Our target was a metallophosphoesterase from Alphaproteobacteria, with this sequence: MTVFFTGDTHFGDHRTINIQKRPFASVAEMDTVLIERWNATVAPEDVVWHLGDVARRAADVPALLARLHGIKHLLRGNNDPDETAAATGWASVVDYAEIEVDGRRLVLCHYPFRSWNGQHKGALNLHGHSHGRLKPMPRQFDVGVDARDFAPVRLQQLLPPA

Our starting design was a minibinder of 74 residues: MVRIRIRNAAGESYVLEVPDIDVASPDAWRELERIQEEFFRQLRRLGATQDSEGIRRFIRLVQRLQAEIEEAQR

Modelled complex:
């Protein structure tokens, strides 16, 4: 069982291709690539924390979650209406989380913080929202697909090599 | 001015008072940082849980202020 992070998938959202200059010719191509890279990375028994902004249409979310591998937790973003949050397939839905992975404390929120709990004691801030455009602070990581080659990532992929 | 209360299981509380931020100011991000530092310091001091209504309200406030600063400084 491995823990992965992702965010800002914006499934079904043709506007995001243009706004974020995503390298896809259509929304159908984008959604296919996002699903394929997720399932090539995440095994069915693994855990995924999705840091928000899941899909354009809330009605699509249950079917998307059924196609995607892993046990899924949502950090709700500004484009995640109540219907998305209530969809079958989430193990949990929160606005904020503090978790521990591989002995490291993580502060999770869709939005990047300027200061976070445990920051000066080594805690990491994982976020989305910025679509790869935010200048990072030390120990702060955008895990959205625009920053991470359109695939979920593990914690060690965010950190310098050992 | 926005006021956000956080409360621990023993009933102790703290009220964070958030002044109006000039979102176009070069100091806007620093002011948001100071508000976050104070909130998390008091959250730690009180031992308040992450599921409180105060935490939810704070996260929503941070979301709104960040979006406003980003728009004003585009």
């Amino acid at each position: 069982m491995t823990v992965f992070f992702t965010g800002d998938t914006h499934f079904g959202d043709h506007r995001t291709i243009n706004i974020q200059k995503r390298p896809f010719a259509s929304v159908a191509e984008m959604d296919t690539v996002l699903i394929e890279r997720w399932n090539a990375t995440v095994a069915p028994e693994d855990v995924v924390w999705h840091l928000g902004d899941v899909a354009r249409r809330a009605a699509d979310v249950p079917a998307l979650l059924a196609r995607l591998h892993g046990i899924k937790h949502l950090l709700r973003g500004n484009n995640d209406p109540d219907e998305t949050a209530a969809a079958t397939g989430w193990a949990s839905v929160v606005d904020y989380a503090e978790i521990e992975v591989d002995g490291r404390r993580l502060v999770l929120c869709h939005y990047p913080f300027r200061s976070w709990n445990g920051q000066h004691k080594g805690a990491l801030n994982l976020h989305g929202h910025s679509h790869g455009r935010l200048k990072p602070m030390p120990r702060q990581f955008d895990v959205g697909v625009d920053a991470r080659d359109f695939a979920p990532v593990r914690l060690q992929q965010l950190l310098p090599p050992a | 001015m926005v006021r956000i209360r956080i409360r621990n299981a023993a009933g102790e509380s703290y009220v964070l008072e958030v002044p109006d931020i000039d979102v176009a100011s070069p100091d806007a991000w620093r002011e948001l940082e100071r508000i976050q530092e104070e909130f998390f310091r008091q959250l730690r001091r009180l031992g308040a849980t992450q599921d409180s209504e105060g935490i939810r309200r704070f996260i929503r406030l941070v979301q709104r202020l960040q979006a406003e600063i980003e728009e004003a400084q585009r």

The site combined a stretch of target strand, around Asp95 and Tyr96, with a loop running from Tyr111 to Asn117, so it offered aromatic rings, charges and exposed backbone. The binder met it with two helices and the loop between them. Every residue we discuss from Arg76 upward belongs to the target, and every lower number to the binder. All the structures and binding effects here were computed, and none was measured. Each mutant was made from, and compared with, the best design so far, which we'll call the reference.

We began with F40D, in the first helix, and this mutant was predicted to be a weaker binder than the reference. The binder's Phe40 had rested against the target's Tyr96, Phe113, Ser115, Trp116 and Asn117. With aspartate, the binder could not be placed reliably. A short, charged side chain was probably a poor replacement for a ring among aromatic neighbors, and Phe40 stayed.

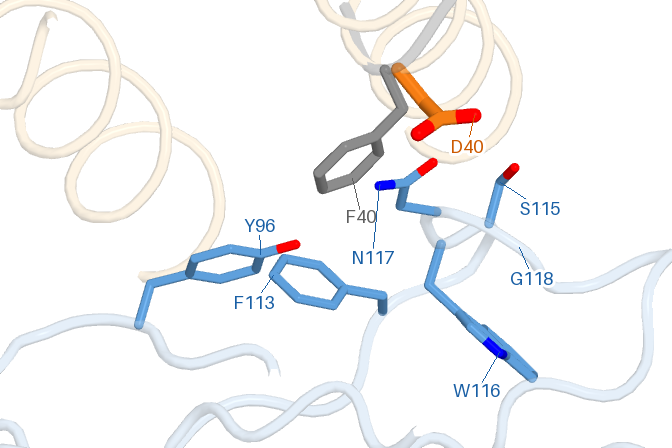
F40D on the earlier pose, with the old side chain gray, the new one orange, and target residues including Tyr96, Phe113 and Trp116 blue. In every panel, a dashed line is a polar contact in that particular model; the description keeps to bonds found in a majority of the models.

The predicted effect of Q66R, in the second helix, was a reduction in binding. Gln66 had only grazed the target's Tyr111 and Pro112, yet arginine left the binding arrangement uncertain. Such light contacts did not explain the loss, though extra length or charge may have been hard to accommodate. Glutamine was kept.

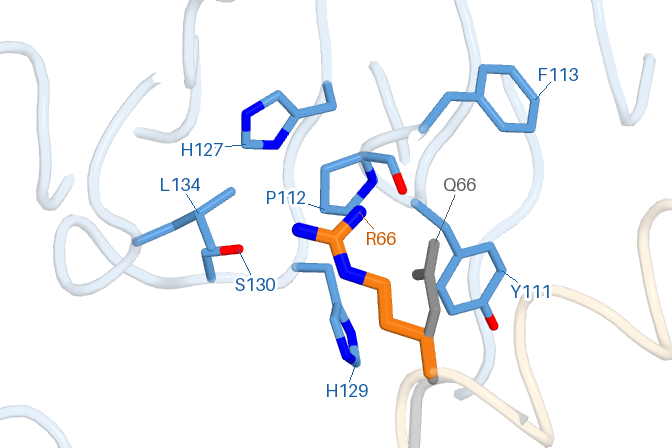
Q66R on the earlier pose, near target Tyr111, Pro112 and His129.

With E37S and R44E together, both in the first helix, predicted binding was essentially unaffected. Ser37 gave up a faint touch on the target's Ser115, while position 44 exchanged a hydrogen bond to Asn117 for a negative charge near Glu98. That looked unfavorable, so the contacts did not account for the tolerance. The reference was unchanged.

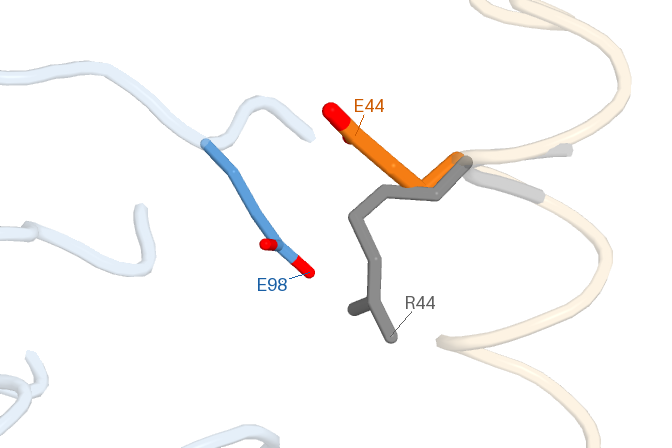
R44E beside target Glu98, with the earlier binder laid onto the new pose.

As a variant of the reference, F40R was predicted to be a far weaker binder. No dependable pose emerged once the ring between the target's Tyr96 and its loop was gone. Both a negative and a positive side chain had now fared poorly here, suggesting that this patch preferred an uncharged, hydrophobic partner.

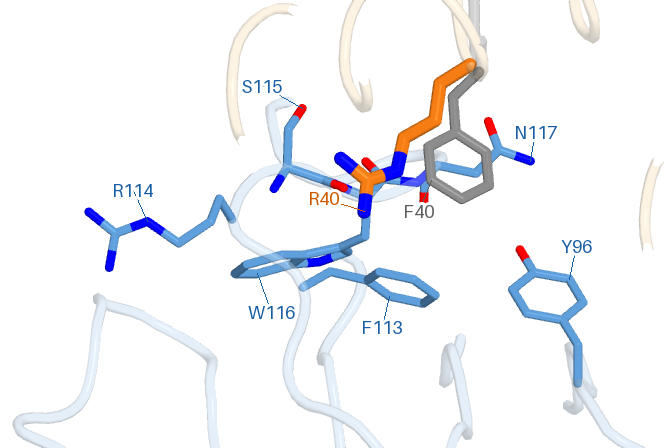
F40R on the earlier pose, among target Tyr96, Phe113, Arg114 and Trp116.

The computed effect of Q50M with D51R, in the binder's loop, was an improvement. Gln50 had leaned on the target's Tyr96, whereas Met50 made backbone-to-backbone hydrogen bonds with Asp95 and Tyr96. Asp51 had lacked a stable partner, whereas Arg51 lay against Val93 and Arg76, despite sharing the latter's charge.

The whole pose shifted. The binder's Ala48 reached Glu98, and Thr49 reached Val94 and Ala97, while Glu33 and Gln36 let go of Arg114, and Phe40 left Phe113. Pairing the loop with the target's strand plausibly outweighed those losses, though we cannot credit either substitution alone. Both went into the new reference.

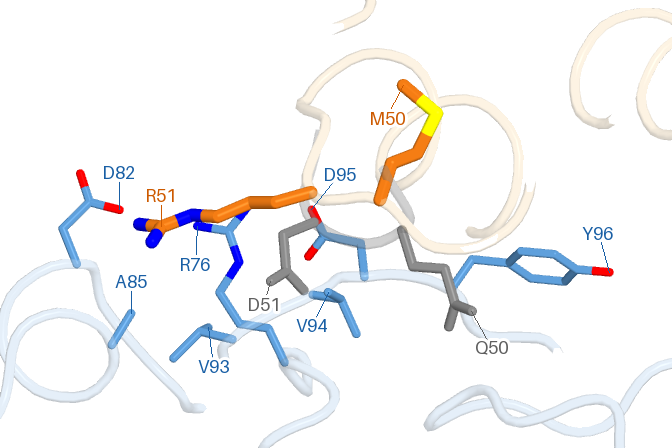
Q50M and D51R near target Arg76, Val93, Asp95 and Tyr96, with the earlier binder laid onto the new pose.

With Q36E, in the first helix, predicted binding suffered badly. Gln36 had hydrogen-bonded to the backbone of the target's Ser115, and the mutant had no trustworthy pose. Glutamate has nearly the same shape, but it is charged and lacks the amide's hydrogen-bond donor, and either difference could have mattered. Gln36 stayed.

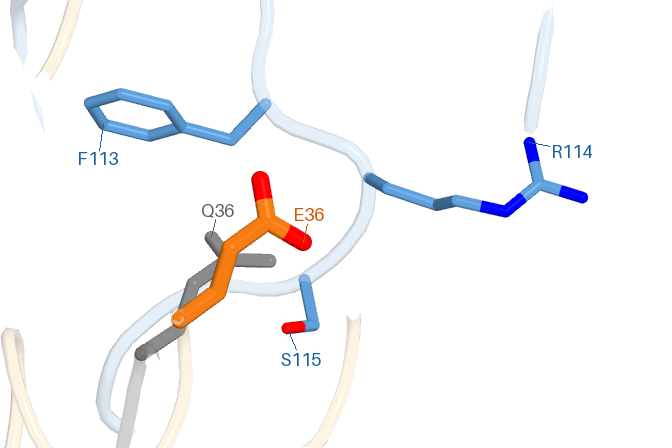
Q36E beside target Phe113, Arg114 and Ser115.

The mutant combining R51D in the loop with Q63M in the second helix was predicted to bind more weakly. Asp51 lost arginine's hold on the target's Arg76 and Val93, and Ala48 and Thr49 lost strand contacts. Met63 kept Tyr111 and added Phe113, but dropped glutamine's hydrogen bond to the Pro112 backbone. New contacts from Ser52 and Ile59 to Asp95 apparently did not compensate. Either substitution could have been responsible, and neither was kept.

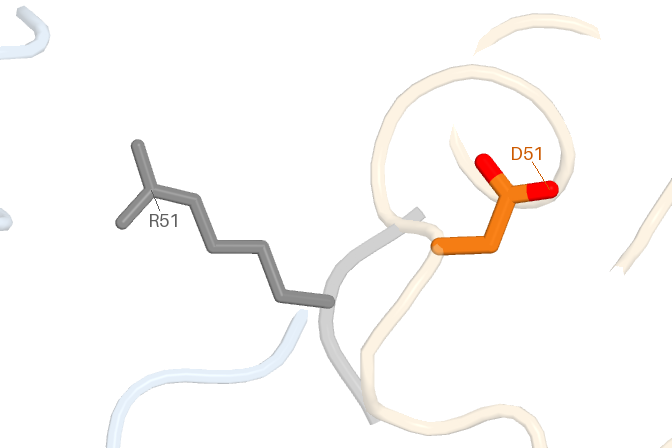
R51D, with the earlier binder laid onto the new pose and no target residue near enough to draw.

The modelled effect of R51F was a large reduction in binding. Where Arg51 had lain along the target's Arg76 and Val93, phenylalanine yielded no settled complex. Removing a like-charge pairing was therefore no guarantee of a gain. Perhaps this spot needed a long, flexible chain whose tip could stay in water.

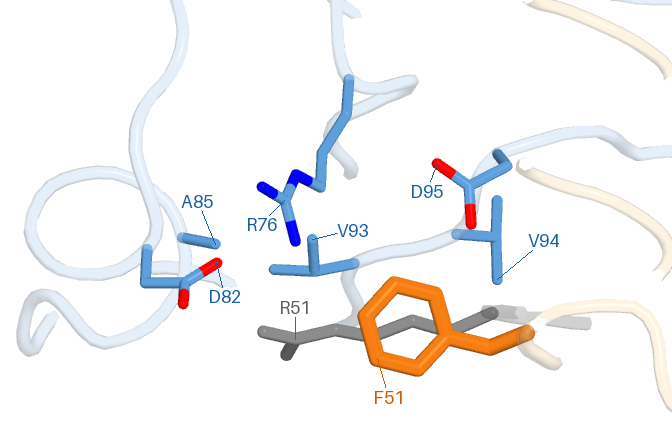
R51F near target Arg76, Asp82, Ala85 and Val93.

As for S52K, next along the loop, predicted binding suffered severely. Ser52 had made a backbone hydrogen bond with the target's Asp95, and with lysine the binder's position became unclear. A positive charge near aspartate might sound attractive, but a loop lying this close may have had room only for something small. Serine remained.

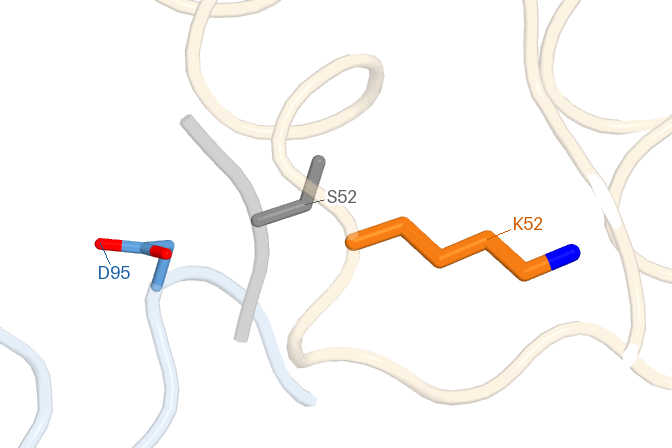
S52K beside target Asp95.

As a variant of the reference, Q63F was predicted to be about as effective a binder. Phe63 kept the contact with the target's Tyr111 and replaced the hydrogen bond to Pro112 with packing against Pro112 and His129, while Ile59 gained Tyr96. The added packing seemed roughly to pay for the lost bond, and the reference retained Gln63.

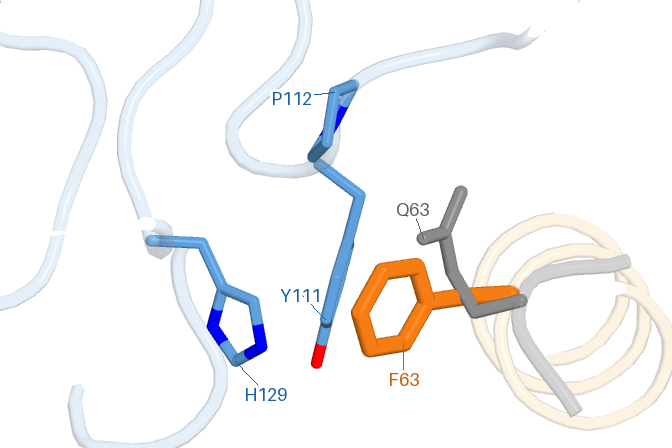
Q63F beside target Tyr111, Pro112 and His129.

The expected effect of R56K, in the second helix, was a reduction in binding. Arg56 had pressed against the target's Arg76 and Asp95, formed a salt bridge with Asp95, and hydrogen-bonded to the Gly77 backbone. Lysine kept only the like charge near Arg76. Elsewhere, Phe40 lost Trp116 and Asn117, Arg44 swapped Asn117 for a salt bridge with Glu98, and Ile59 gained Asp95. Arginine's branched tip apparently supplied more than charge, and it stayed.

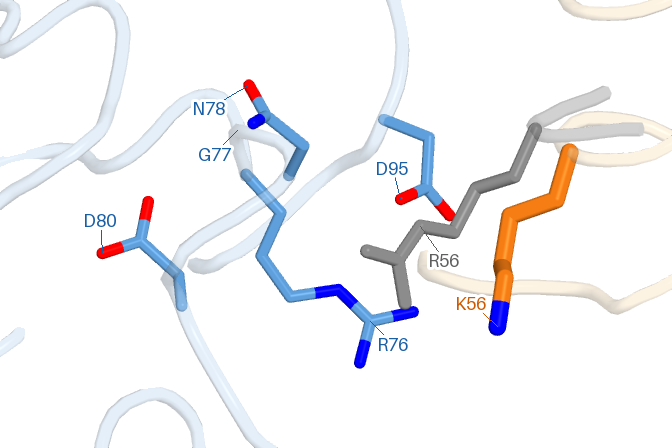
R56K among target Arg76, Gly77, Asp80 and Asp95.

With Q36S, computed binding suffered. Serine was probably too short to reach the target's Ser115 backbone, and it found no lasting partner. Phe40 regained Phe113, but Arg44 and Gln66 lost their hydrogen bonds to Asn117 and Arg114, respectively, and Arg56 lost its salt bridge to Asp95. The mutant was set aside.

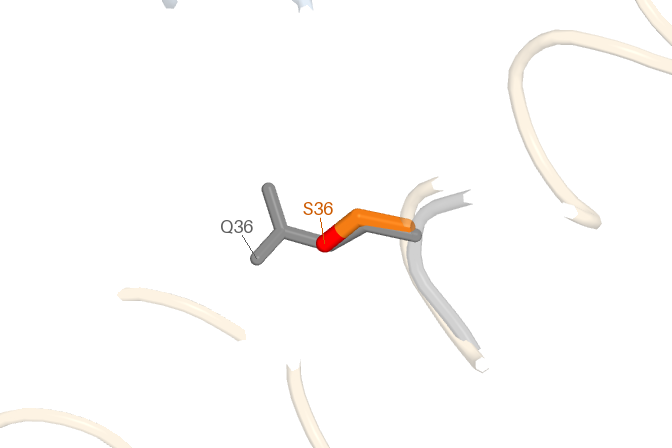
Q36S, with the earlier binder laid onto the new pose and no target residue near enough to draw.

The I55F mutant, early in the second helix, was predicted to be a much weaker binder. Ile55 had sat against the target's Asp95, and phenylalanine left no well-defined pose. The larger, rigid ring may have crowded the strand just where the binder's loop paired with it. Isoleucine was retained.

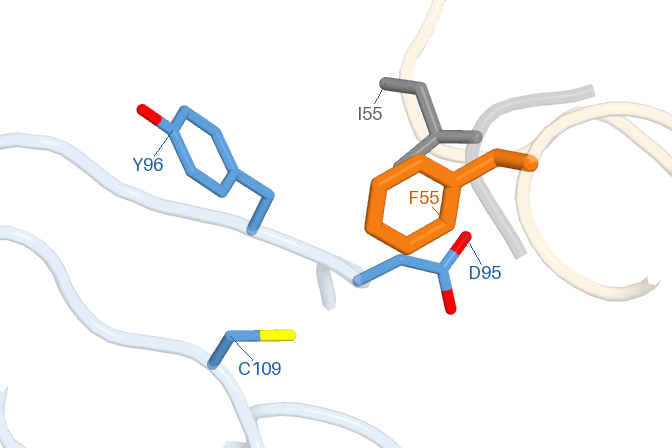
I55F near target Asp95, Tyr96 and Cys109.

The predicted effect of I59L, a turn further along that helix, was an improvement. Leucine touched the same target residues as isoleucine had, namely Cys109, Tyr111 and Phe113. Meanwhile Ala48 gained Tyr96, Thr49 lost Val94, and Gln66 stopped resting against Arg114. These contacts gave no clear explanation, although leucine generally suits a helix better, and its branching may have fitted this hydrophobic patch more comfortably. This mutant became the reference.

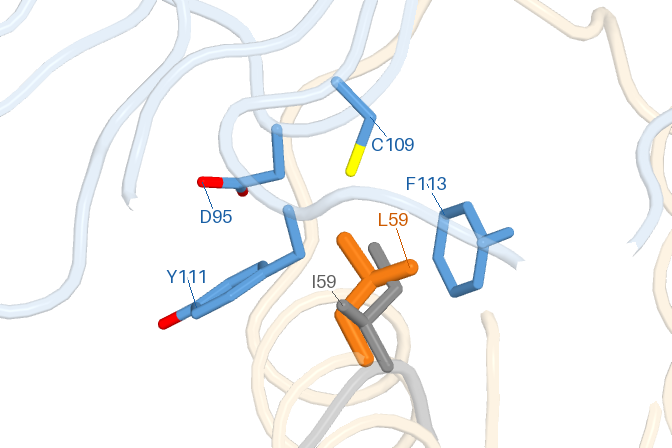
I59L among target Asp95, Cys109, Tyr111 and Phe113.

With R51D and A67E together, predicted binding suffered heavily. In the second helix, Glu67 made a hydrogen bond to the target's His129, where alanine had had no regular contact. Glu33 and Gln36 also reconnected with Arg114, and Leu59 reached Asp95. But Asp51 lost Arg76 and Val93, and Ala48 and Thr49 again lost strand contacts. Since both mutants carrying R51D loosened the loop, that substitution was the likelier cause, though it was never tested alone. The reference stood.

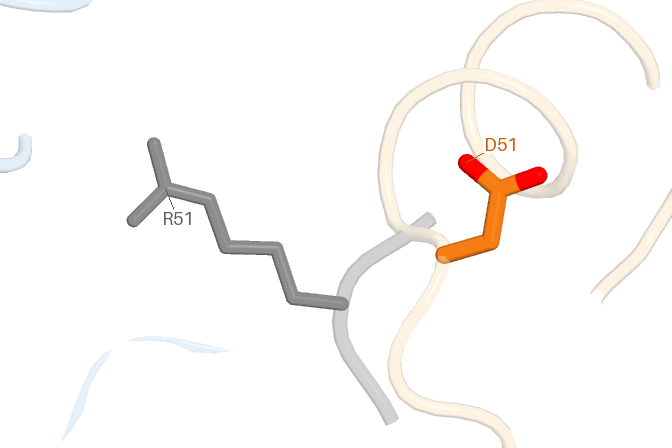
R51D, with the earlier binder overlaid on the new pose and no target residue within drawing distance.

As a variant of the reference, Q63N was predicted to be a stronger binder. In this reference, Gln63 had simply rested on the target's Tyr111. Asn63 preserved that contact and added a hydrogen bond to His129, while Ile55 lost a contact with Tyr96. Being one carbon shorter probably positioned the amide better for the histidine, which phenylalanine had touched without a net gain. Asn63 was carried forward.

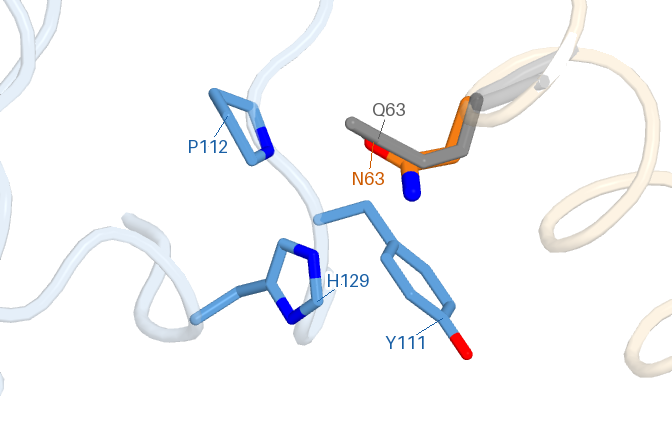
Q63N beside target Tyr111, Pro112 and His129.

The computed effect of Q36N with L59R was a large reduction in binding, and the complex could not be modelled with any certainty. One substitution shortened the side chain that had reached the target's Ser115, and the other put a charge where leucine had met Cys109, Tyr111 and Phe113. Either could have done the damage, and both were dropped.

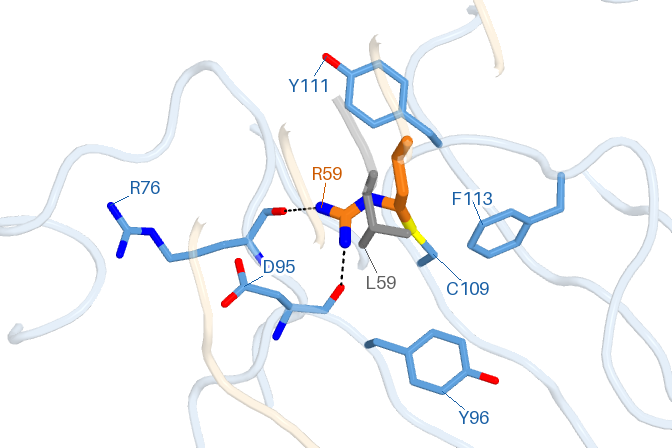
L59R among target Asp95, Tyr96, Cys109, Tyr111 and Phe113.

As for Q36A with F40Q, predicted binding suffered greatly. Ala36 lost the hydrogen bond to the target's Ser115. Gln40 still touched Trp116 and Asn117, and even bonded to the Ser115 and Asn117 backbones. Elsewhere Thr49 regained Val94, but Ala48 lost Tyr96, Glu53 lost its salt bridge to Arg76, and Arg44 approached the like-charged Arg105. The new bonds apparently could not replace Gln36 and the ring together, and neither substitution was kept.

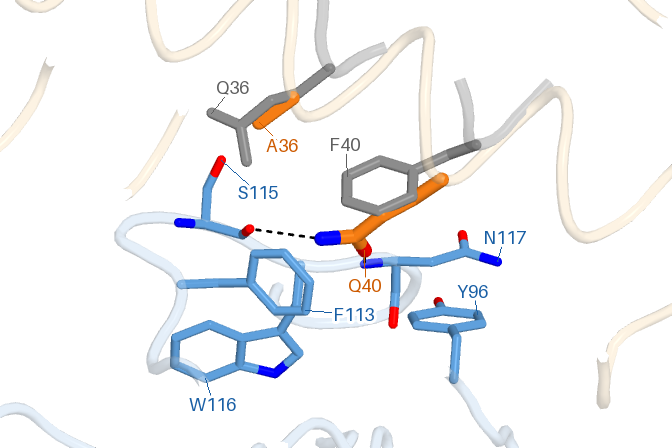
Q36A and F40Q near target Tyr96, Phe113, Ser115, Trp116 and Asn117.

The Q36V mutant was predicted to be a weaker binder than the reference. Valine only brushed the target's Ser115, and its side chain could form no hydrogen bond. Phe40 picked up Phe113 while Val62 lost it. Taken with the other substitutions here, this suggested that position 36 needed both glutamine's reach and its neutral amide.

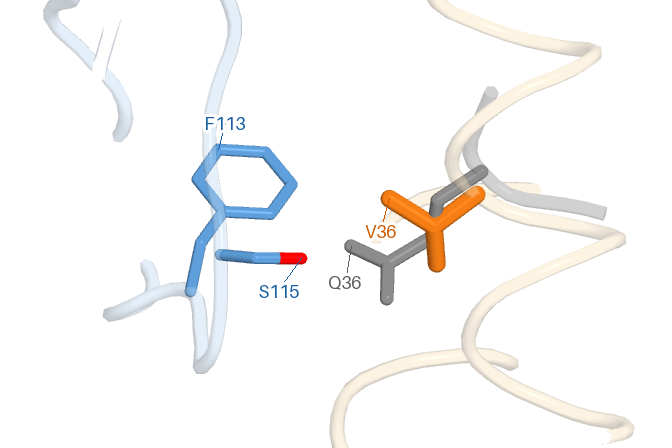
Q36V beside target Phe113 and Ser115.

The best design overall therefore carried Q50M, D51R, I59L and Q63N. It was predicted to bind far better than the start, with a well-defined modelled interface, and this was its sequence: MVRIRIRNAAGESYVLEVPDIDVASPDAWRELERIQEEFFRQLRRLGATMRSEGIRRFLRLVNRLQAEIEEAQR

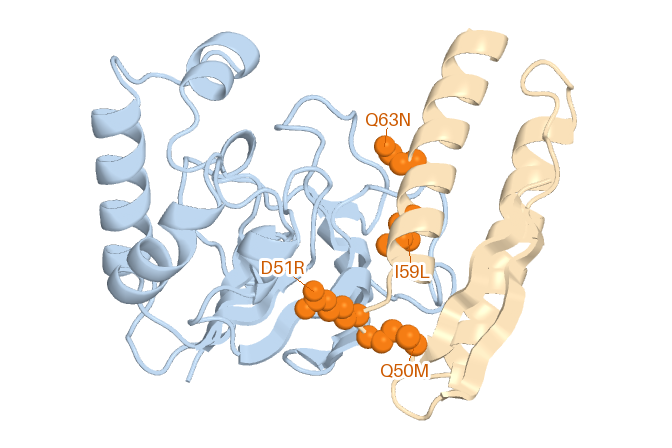
The whole final complex, with the target pale blue, the binder pale orange, and side chains that differ from the start as orange spheres.

So what did this target want from a binder? In the first helix, the predictions favored a long, neutral amide at 36 to reach the target's Ser115 backbone, and an aromatic ring at 40 against Ser115, Trp116 and Asn117. In the loop, they favored backbone pairing with the target's strand at Asp95 and Tyr96, achieved with Met50 and Arg51 together and a small serine at 52. In the second helix, they favored isoleucine at 55, arginine at 56 to span Asp95 and the Gly77 backbone, leucine at 59 on the hydrophobic patch, and a short amide at 63 for His129.

The predictions went against charge at 40, acidic or shorter side chains at 36, phenylalanine at 51 or 55, lysine at 52 or 56, and arginine at 66, and probably against aspartate at 51. Even conservative substitutions moved predicted binding in both directions, so exact reach and shape appeared to matter alongside chemical class.